The target was spermidine synthase from Mesangiospermae.

Target sequence: MAAENVAADLPVKRQREEEEEDQQNGLSQNDSSTPQGLSAVIPGWFSEISPMWPGEAHSLKVEKILFQGRSDYQNVMVFQSSTYGKVLVLDGVIQLTERDECAYQEMITHLPLCSIPNPKKVLVIGGGDGGVLREVSRHSSVEKIDICEIDKMVVDVSKEFFPDIAVGFEDPRVSLHIGDGVAFFEGSSRRIL

Starting sequence of the minibinder: MENSYAAIIQHGGDSIVLFRDEDDWTAILMHRGRVRIYRDIPNDDLEDLLEFVLEEFEEFRRR

Structure prediction before any mutation:
């Protein structure tokens, strides 16, 4: 046996430096050159990673990116998925898909409004896609619908790419306000008192 | 009643509904199909109402 019994030691590499570099250069969710949520490991997929669910990702196959931009408030992306229709993403978080938005919008609107005797005035904070407005509009007792959405880009993108959802903005009872929802809520609620 | 008012606060898959029925507030918290309801919140200060509801919502999401 002519082989050395002492394995040639691998050079003591700066593995600590490589690990630190990898961790520092890991998922760059705020990199402006890499759309937030798109997988660098599995090309053609979008993965949602949330601090509320560490160690988990929810992924959808991307057929085509239809819109990608940054508002004053957040990154906005719309993509065509293979199985969920068009998908709206804000700061890497899926907000809705064409496949399942209706059931969600119906539940969050009708459960509470049906528990209110004759709701007259409805304020929506957020909901710039228009889905909640669409469902609120089905309540005939409602006389006034105010929506306060801080990010006008969400409204514009929703009207362009999700017209069957954004139809909610077309109800004549709706008044759209672009601005801070907390301040608007406090002002509106004080008038009711 | 003239005081029938609802506020729907929507962010992601979460929502909070606040409404005043008679003299008290009701808050409905919704997260991933789960619902929690707080009734008879006697609160004259809207900042205190919001603080209470937002704190309860954070606890609700963590369950």
């Amino acid at each position: 046996m002519a082989a050395e019994n002492v394995a040639a030691d691998l050079p003591v590499k700066r593995q600590r430096e490589e690990e630190e570099e990898d961790q520092q250069n890991g998922l760059s969710q705020n990199d402006s050159s890499t759309p937030q949520g798109l997988s660098a490991v599995i090309p053609g997929w979008f993965s949602e990673i949330s601090p509320m669910w560490p160690g988990e990702a929810h992924s959808l196959k991307v057929e085509k990116i239809l819109f990608q931009g940054r508002s004053d408030y957040q990154n906005v992306m719309v993509f065509q998925s293979s199985t969920y229709g068009k998908v709206l993403v804000l700061d890497g978080v899926i907000q809705l898909t064409e496949r399942d938005e209706c059931a969600y919008q119906e539940m969050i609107t009708h459960l509470p409004l049906c528990s209110i005797p004759n709701p007259k005035k409805v304020l929506v904070i957020g909901g710039g896609d228009g889905g909640v407005l669409r469902e609120v509009s089905r309540h005939s007792s409602v006389e006034k619908i105010d929506i306060c959405e801080i990010d006008k880009m969400v409204v514009d993108v929703s009207k362009e790419f999700f017209p069957d959802i954004a139809v909610g903005f077309e109800d004549p009872r709706v008044s759209l306000h672009i601005g801070d929802g907390v301040a608007f809520f406090e002002g509106s609620s004080r008038r009711i008192l | 009643m003239e005081n029938s008012y609802a506020a729907i606060i929507q962010h992601g898959g979460d929502s909070i509904v606040l409404f005043r029925d008679e003299d008290d507030w009701t808050a409905i918290l919704m997260h991933r199909g789960r619902v929690r309801i707080y009734r008879d919140i006697p609160n004259d200060d809207l900042e205190d109402l919001l603080e209470f509801v937002l704190e309860e919502f954070e606890e609700f999401r963590r369950r």

All structures and changes in binding described here were predicted by computation, and none was measured.

## Round 1

The first mutations, D14->T/V17->K/L18->R, all lay in the binder's second strand. The backbone of D14 had hydrogen-bonded to target Y104, while V17 and L18 had rested against target P112 and F185, respectively. Predicted binding was much weaker, and the starting design remained the parent sequence. The variant had no reliable pose. Placing charges against nonpolar surfaces was probably costly, although the three effects could not be separated.

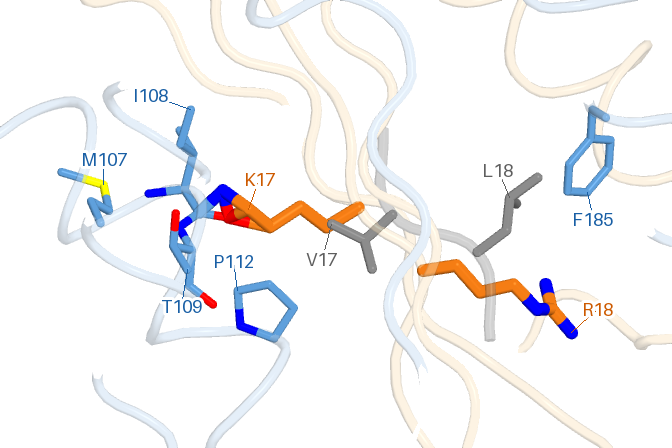
V17->K and L18->R are shown with target I108, P112 and F185, with old side chains in gray, new ones in orange and target residues in blue. Throughout, dashed lines are the polar contacts of just the one model drawn; the description keeps to bonds found in a majority of the models.

## Round 2

In A7->E/D21->H/R32->K, the first-strand residue A7 had touched target L123 and F185, and loop residue R32 had lain against target W53. D21, in the second strand, had no consistent contact. The predicted effect was strongly negative, so the parent sequence was kept. No pose could be assigned with confidence. A carboxylate in the hydrophobic surroundings of position 7 was a plausible cause, but it was not tested alone.

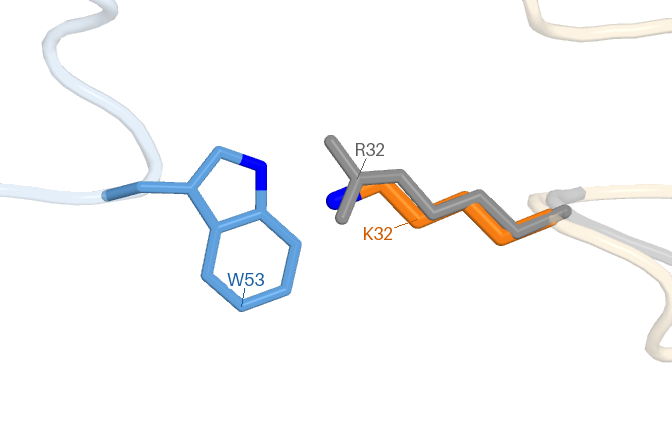
R32->K is shown beside target W53, with the variant laid onto the earlier design's pose.

## Round 3

A6->G/Q10->D altered the first strand. A6 had formed backbone hydrogen bonds with target K121 and L123. Q10 had paired with the backbone of target I125, hydrogen-bonded to target Q105 and contacted target I108, G127 and V132. The pair was predicted to impair binding and was discarded. The variant's placement was uncertain. Glycine may have loosened the strand, and the short, charged aspartate may have been unable to replace glutamine's contacts.

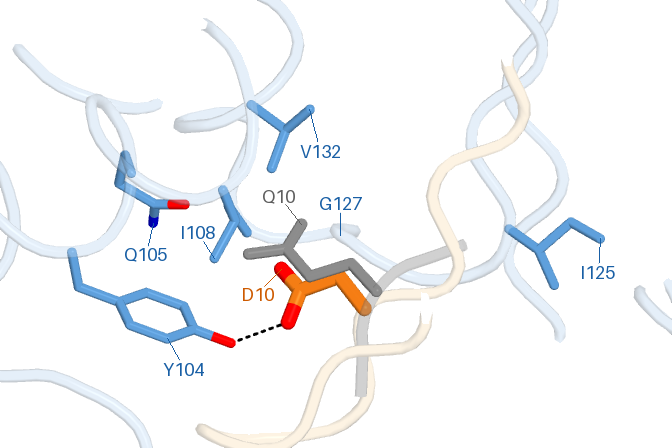
Q10->D is shown with target Q105, I108, I125 and V132.

## Round 4

M30->W replaced a third-strand methionine that had packed against target I108. The mutation was predicted to be neutral and was not adopted. Tryptophan kept that contact and also reached target M107, but binder S4 lost its packing on target K120 and its backbone bond to target K121. The site apparently had room for a large ring, with gains and losses perhaps cancelling.

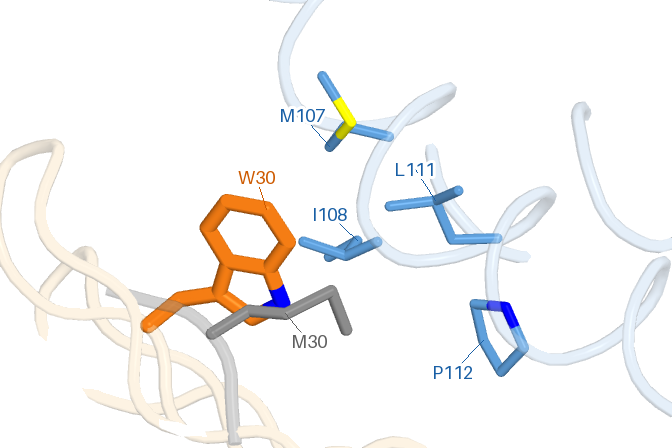
M30->W is shown with target M107, I108, L111 and P112.

## Round 5

I8->V shortened a first-strand residue that had bonded to the backbones of target L123 and I125 and packed against target V132. The variant was inferior by the score, leaving the parent sequence unchanged, and its pose could not be trusted. Valine suits strands and offers the same backbone groups, so the loss of a single carbon of hydrophobic filling was the likelier explanation.

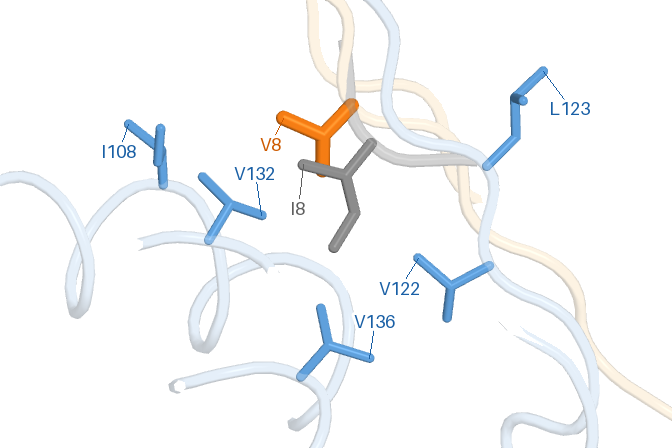
I8->V is shown with target V122, L123, V132 and V136.

## Round 6

L18->Y/L50->Y replaced two leucines, in the second strand and the helix, that had both touched target F185. The combination was predicted to be deleterious and was dropped. No dependable pose emerged. Two larger rings may have crowded this patch or buried hydroxyl groups without partners, and neither mutation could be blamed individually.

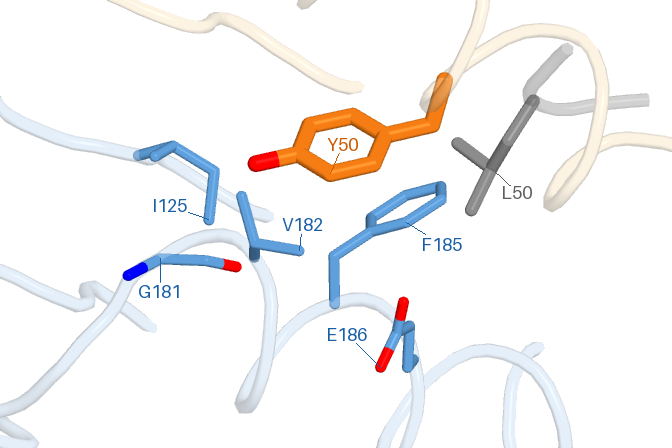
L50->Y is shown with target I125, V182, F185 and E186.

## Round 7

A6->V enlarged a first-strand residue whose contacts had been backbone hydrogen bonds to target K121 and L123. This mutation was predicted to improve binding, and the variant became the parent sequence. Valine preserved the backbone pairing and added packing against target L113, although binder A7 lost touch with target L123. The branched side chain probably both favored the strand conformation and filled nonpolar space that alanine had left open.

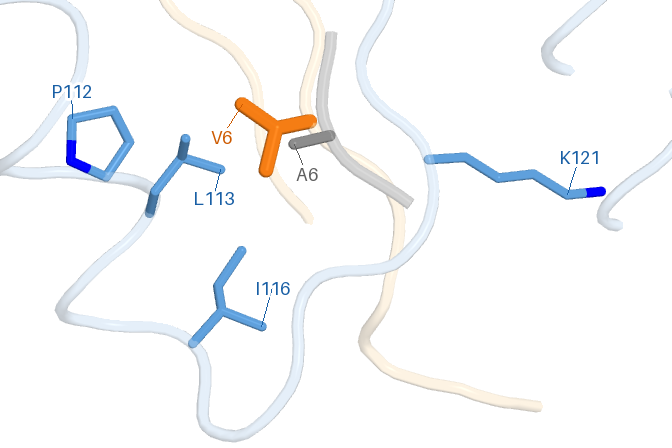
A6->V is shown with target P112, L113, I116 and K121.

## Round 8

E59->L changed a helix residue with no lasting contact to the target. Predicted binding was essentially unchanged, and the mutation was not retained. Leucine made no persistent contact either, suggesting that added hydrophobicity offered little without a surface to pack against.

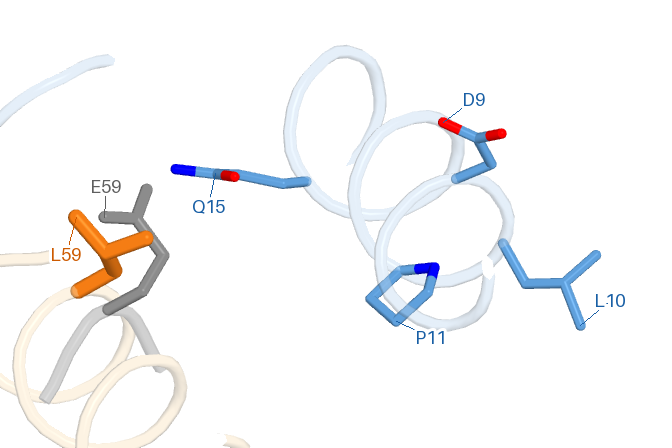
E59->L is shown with target D9, L10, P11 and Q15.

## Round 9

G13->R introduced a long side chain into the loop between the first two strands, where the glycine backbone had hydrogen-bonded to target Q95. The predicted effect was positive, and the mutation entered the parent sequence. R13 packed against target Y104, which also replaced Q95 as the backbone's partner. Elsewhere, binder Y5 gained a hydrogen bond to target S189, while binder Q10 lost contact with target V132 and binder R32 lost a salt bridge to target E48. Arginine's ability to lie along an aromatic ring probably contributed to the net gain.

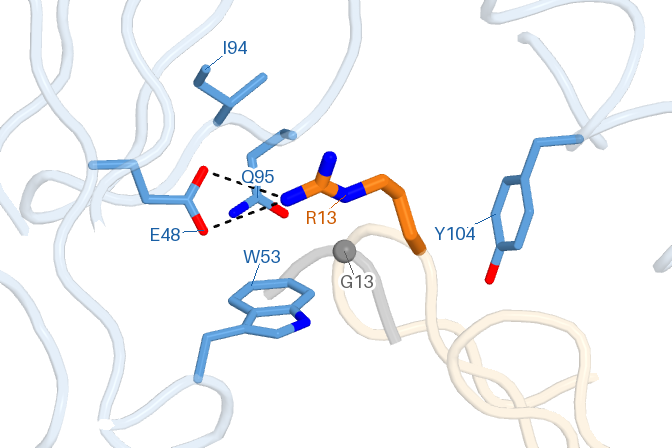
G13->R is shown with target W53, I94, Q95 and Y104.

## Round 10

Y5->F/L46->I/L50->A combined one loop and two helix mutations. Y5 had packed against target L123 and I192 and hydrogen-bonded to target S189. L46 had touched target E186, S189, R190 and L193, and L50 had touched target F185 and E186. Predicted binding was weaker, so none was carried forward. F5 kept the packing but lost the hydrogen bond, I46 traded E186 and R190 for F185, and A50 retained only F185. The missing hydroxyl and reduced helix packing could each have mattered.

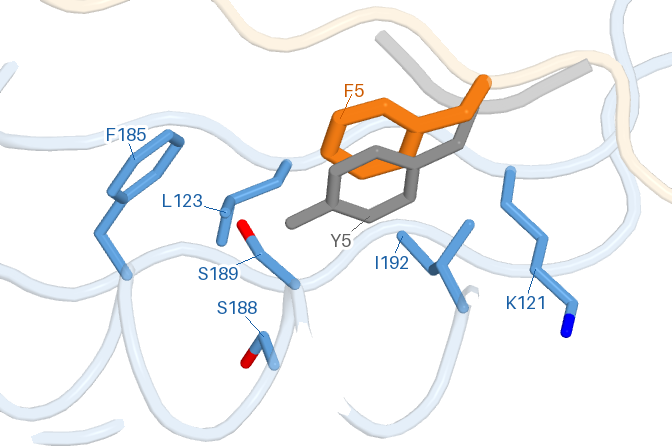
Y5->F is shown with target L123, S189 and I192.

## Round 11

Next came S4->D/L50->F. Loop residue S4 had touched target P119 and bonded to the backbones of target K120 and K121, while helix residue L50 had contacted target F185 and E186. The pair was predicted to be beneficial, and both mutations joined the parent sequence.

The binder shifted on the target. D4 exchanged serine's contacts for a salt bridge to target K121, and F50 packed against target V182 and F185. Binder Y5 gave up its bond to target S189, hydrogen-bonding instead to target D146 and touching target V122. The backbones of binder R13 and D14 lost their bonds to target Y104. Charge pairing and fuller hydrophobic packing were both plausible benefits, but their shares were unresolved.

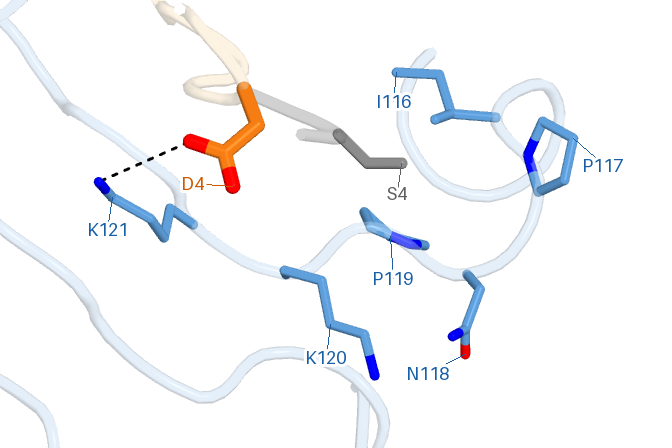
S4->D is shown with target P119, K120 and K121.

## Round 12

In Y5->L/E47->R, the loop tyrosine had packed against target K121, V122, L123 and D146 and hydrogen-bonded to D146. Helix residue E47 had sat near the like-charged target E186. The variant was inferior by the score and was set aside. In a shifted pose, L5 touched only K121 and R47 packed against E186. Binder D4 gained backbone bonds to target K120 and K121, but binder A7 and W25 lost target F185, and binder I8 lost target V122. Removing tyrosine's ring and hydroxyl probably outweighed any relief of charge repulsion.

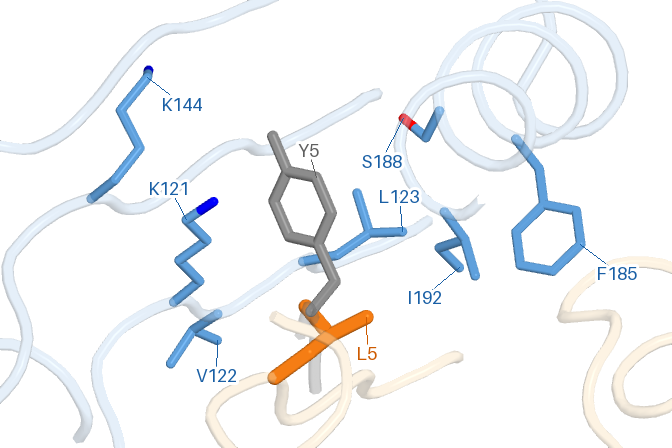
Y5->L is shown with target K121, V122, L123 and F185.

## Round 13

Q10->R/I28->L affected the first and third strands. Q10 had hydrogen-bonded to target Q105 and the I125 backbone and touched target I108, while I28 had rested on target P112. These mutations were predicted to impair binding, and the parent sequence stood. The pose moved, with R10 keeping glutamine's contacts, reaching target G127 and V132 and forming a salt bridge to target D129. L28 no longer held any steady contact. Losing the P112 packing or partly burying arginine's charge may have offset the new interactions.

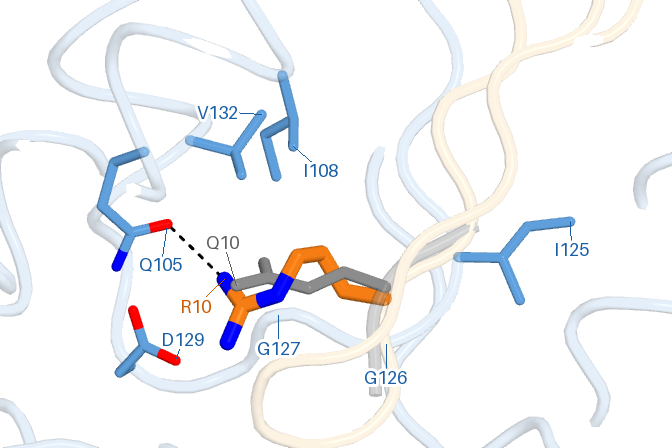
Q10->R is shown with target Q105, I108, D129 and V132.

## Round 14

R61->E reversed a charge near the end of the helix, where arginine had only grazed target M52. The predicted effect was negative and large, and the mutation was rejected. Glutamate likewise only grazed M52, but the pose changed. Binder Y5 lost target V122 and D146, while binder D4 gained backbone bonds to target K120 and K121. The local contacts did not explain so large a decline.

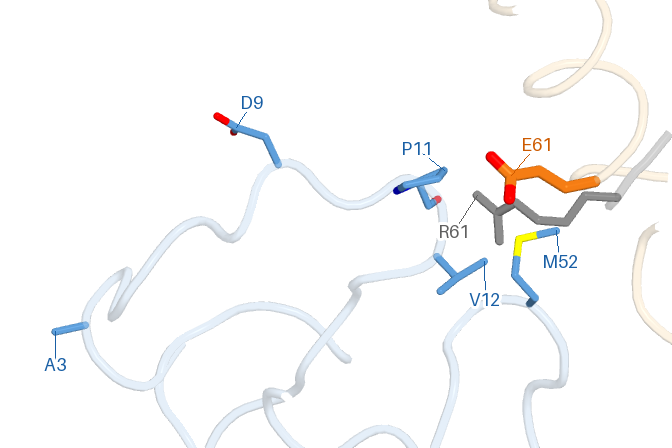
R61->E is shown with target D9, P11, V12 and M52.

## Round 15

F19->R/L46->N/R61->E paired the same charge reversal with two other mutations. F19, in the second strand, had packed against target I116. In the helix, L46 had touched target E186 and R61 had brushed target M52. Predicted binding was weaker than that of the parent sequence, which was retained.

R19 kept I116 and hydrogen-bonded to target S115. N46 touched target F185 and E186 and hydrogen-bonded to target S189, while E61 had no stable contact. The pose again shifted, with binder Y5 losing target V122, L123 and D146. The decline was smaller than with R61->E alone, so the other mutations may have partly compensated.

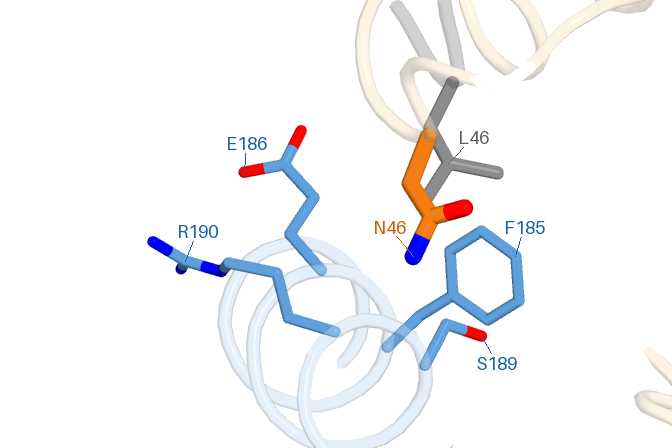
L46->N is shown with target F185, E186, S189 and R190.

## Round 16

R13->G restored the original loop glycine. In the current parent sequence, R13 had packed against target M1 and Y104, hydrogen-bonded to Y104 and formed a salt bridge with target D100. The reversion was predicted to be deleterious, so arginine stayed. Glycine made only marginal contact with Y104, the pose shifted, and binder M30 lost target P112. Together with round 9, this pointed to a contribution from the arginine side chain itself.

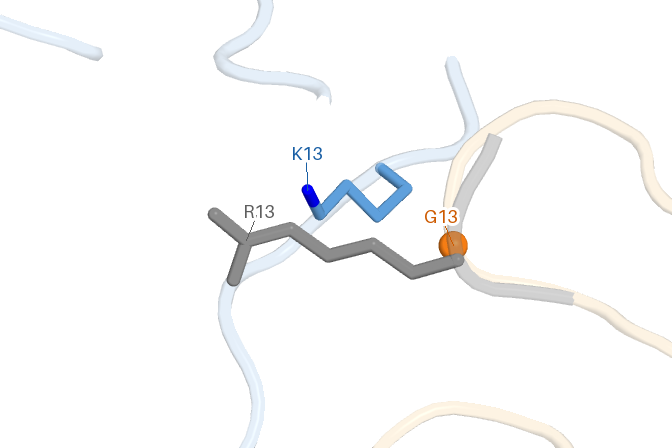
R13->G is shown with target K13, with the old binder laid onto the new pose.

## Round 17

S15->A/R20->F/E47->R changed two second-strand residues and one in the helix. S15 had touched target I108, R20 had no regular partner, and E47 had remained close to the negative charge of target E186. The variant was superior by the score and became the parent sequence. In an adjusted pose, A15 kept the I108 contact, F20 packed against target I192, and R47 formed a salt bridge with E186. Better nonpolar matching and the replacement of repulsion by attraction were likely reasons. No mutation could be credited alone, and E47->R had also been part of the inferior variant of round 12.

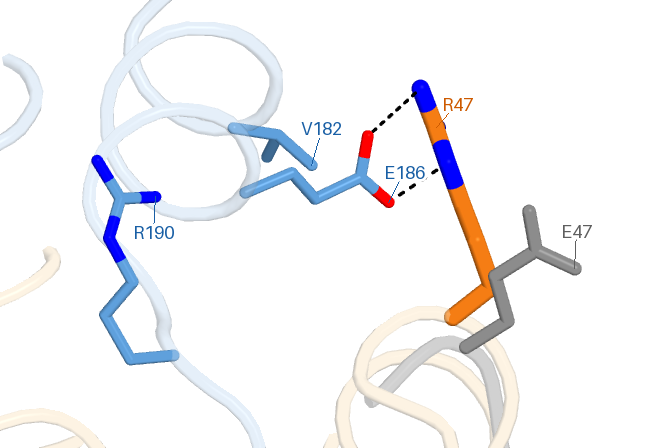
E47->R is shown with target V182, E186 and R190.

## Final design and target preferences

The best design overall carried S4->D/A6->V/G13->R/S15->A/R20->F/E47->R/L50->F. Its predicted binding was much stronger than that of the starting design, and its interface was modelled with confidence.

Final sequence: MENDYVAIIQHGRDAIVLFFDEDDWTAILMHRGRVRIYRDIPNDDLRDLFEFVLEEFEEFRRR

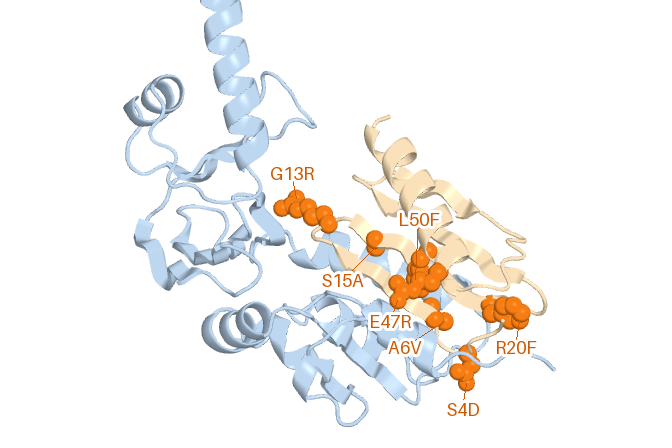
The final complex is shown with the target in pale blue, the binder in pale orange and side chains that differ from the start as orange spheres.

The predictions favored a binder whose first strand paired, through positions 6, 8 and 10, with the backbone of target K121, L123 and I125. Branched hydrophobic side chains suited this strand, with valine at 6 against target L113 and I116, and isoleucine at 8 against target V122 and V132. Glutamine at 10 supplied a hydrogen bond to target Q105, and tyrosine at 5 combined broad packing with a bond to target D146. Arginine at 13, beside target Y104 and D100, was supported by single mutations in both directions.

Nonpolar side chains at binder positions 15, 17, 19, 28 and 30 covered target I108, P112 and I116, while those at 7, 25 and 50 met target F185. Phenylalanine at 20 and 50, aspartate at 4 opposite target K121, and arginine at 47 opposite target E186 were favored only as parts of combinations.

The predictions argued most directly against valine at 8, glycine at 13 and glutamate at 61. Combined mutations also cautioned against placing charges at the nonpolar positions 7, 17 and 18, or replacing Y5 or Q10. Tryptophan at 30 and leucine at 59 brought no predicted advantage.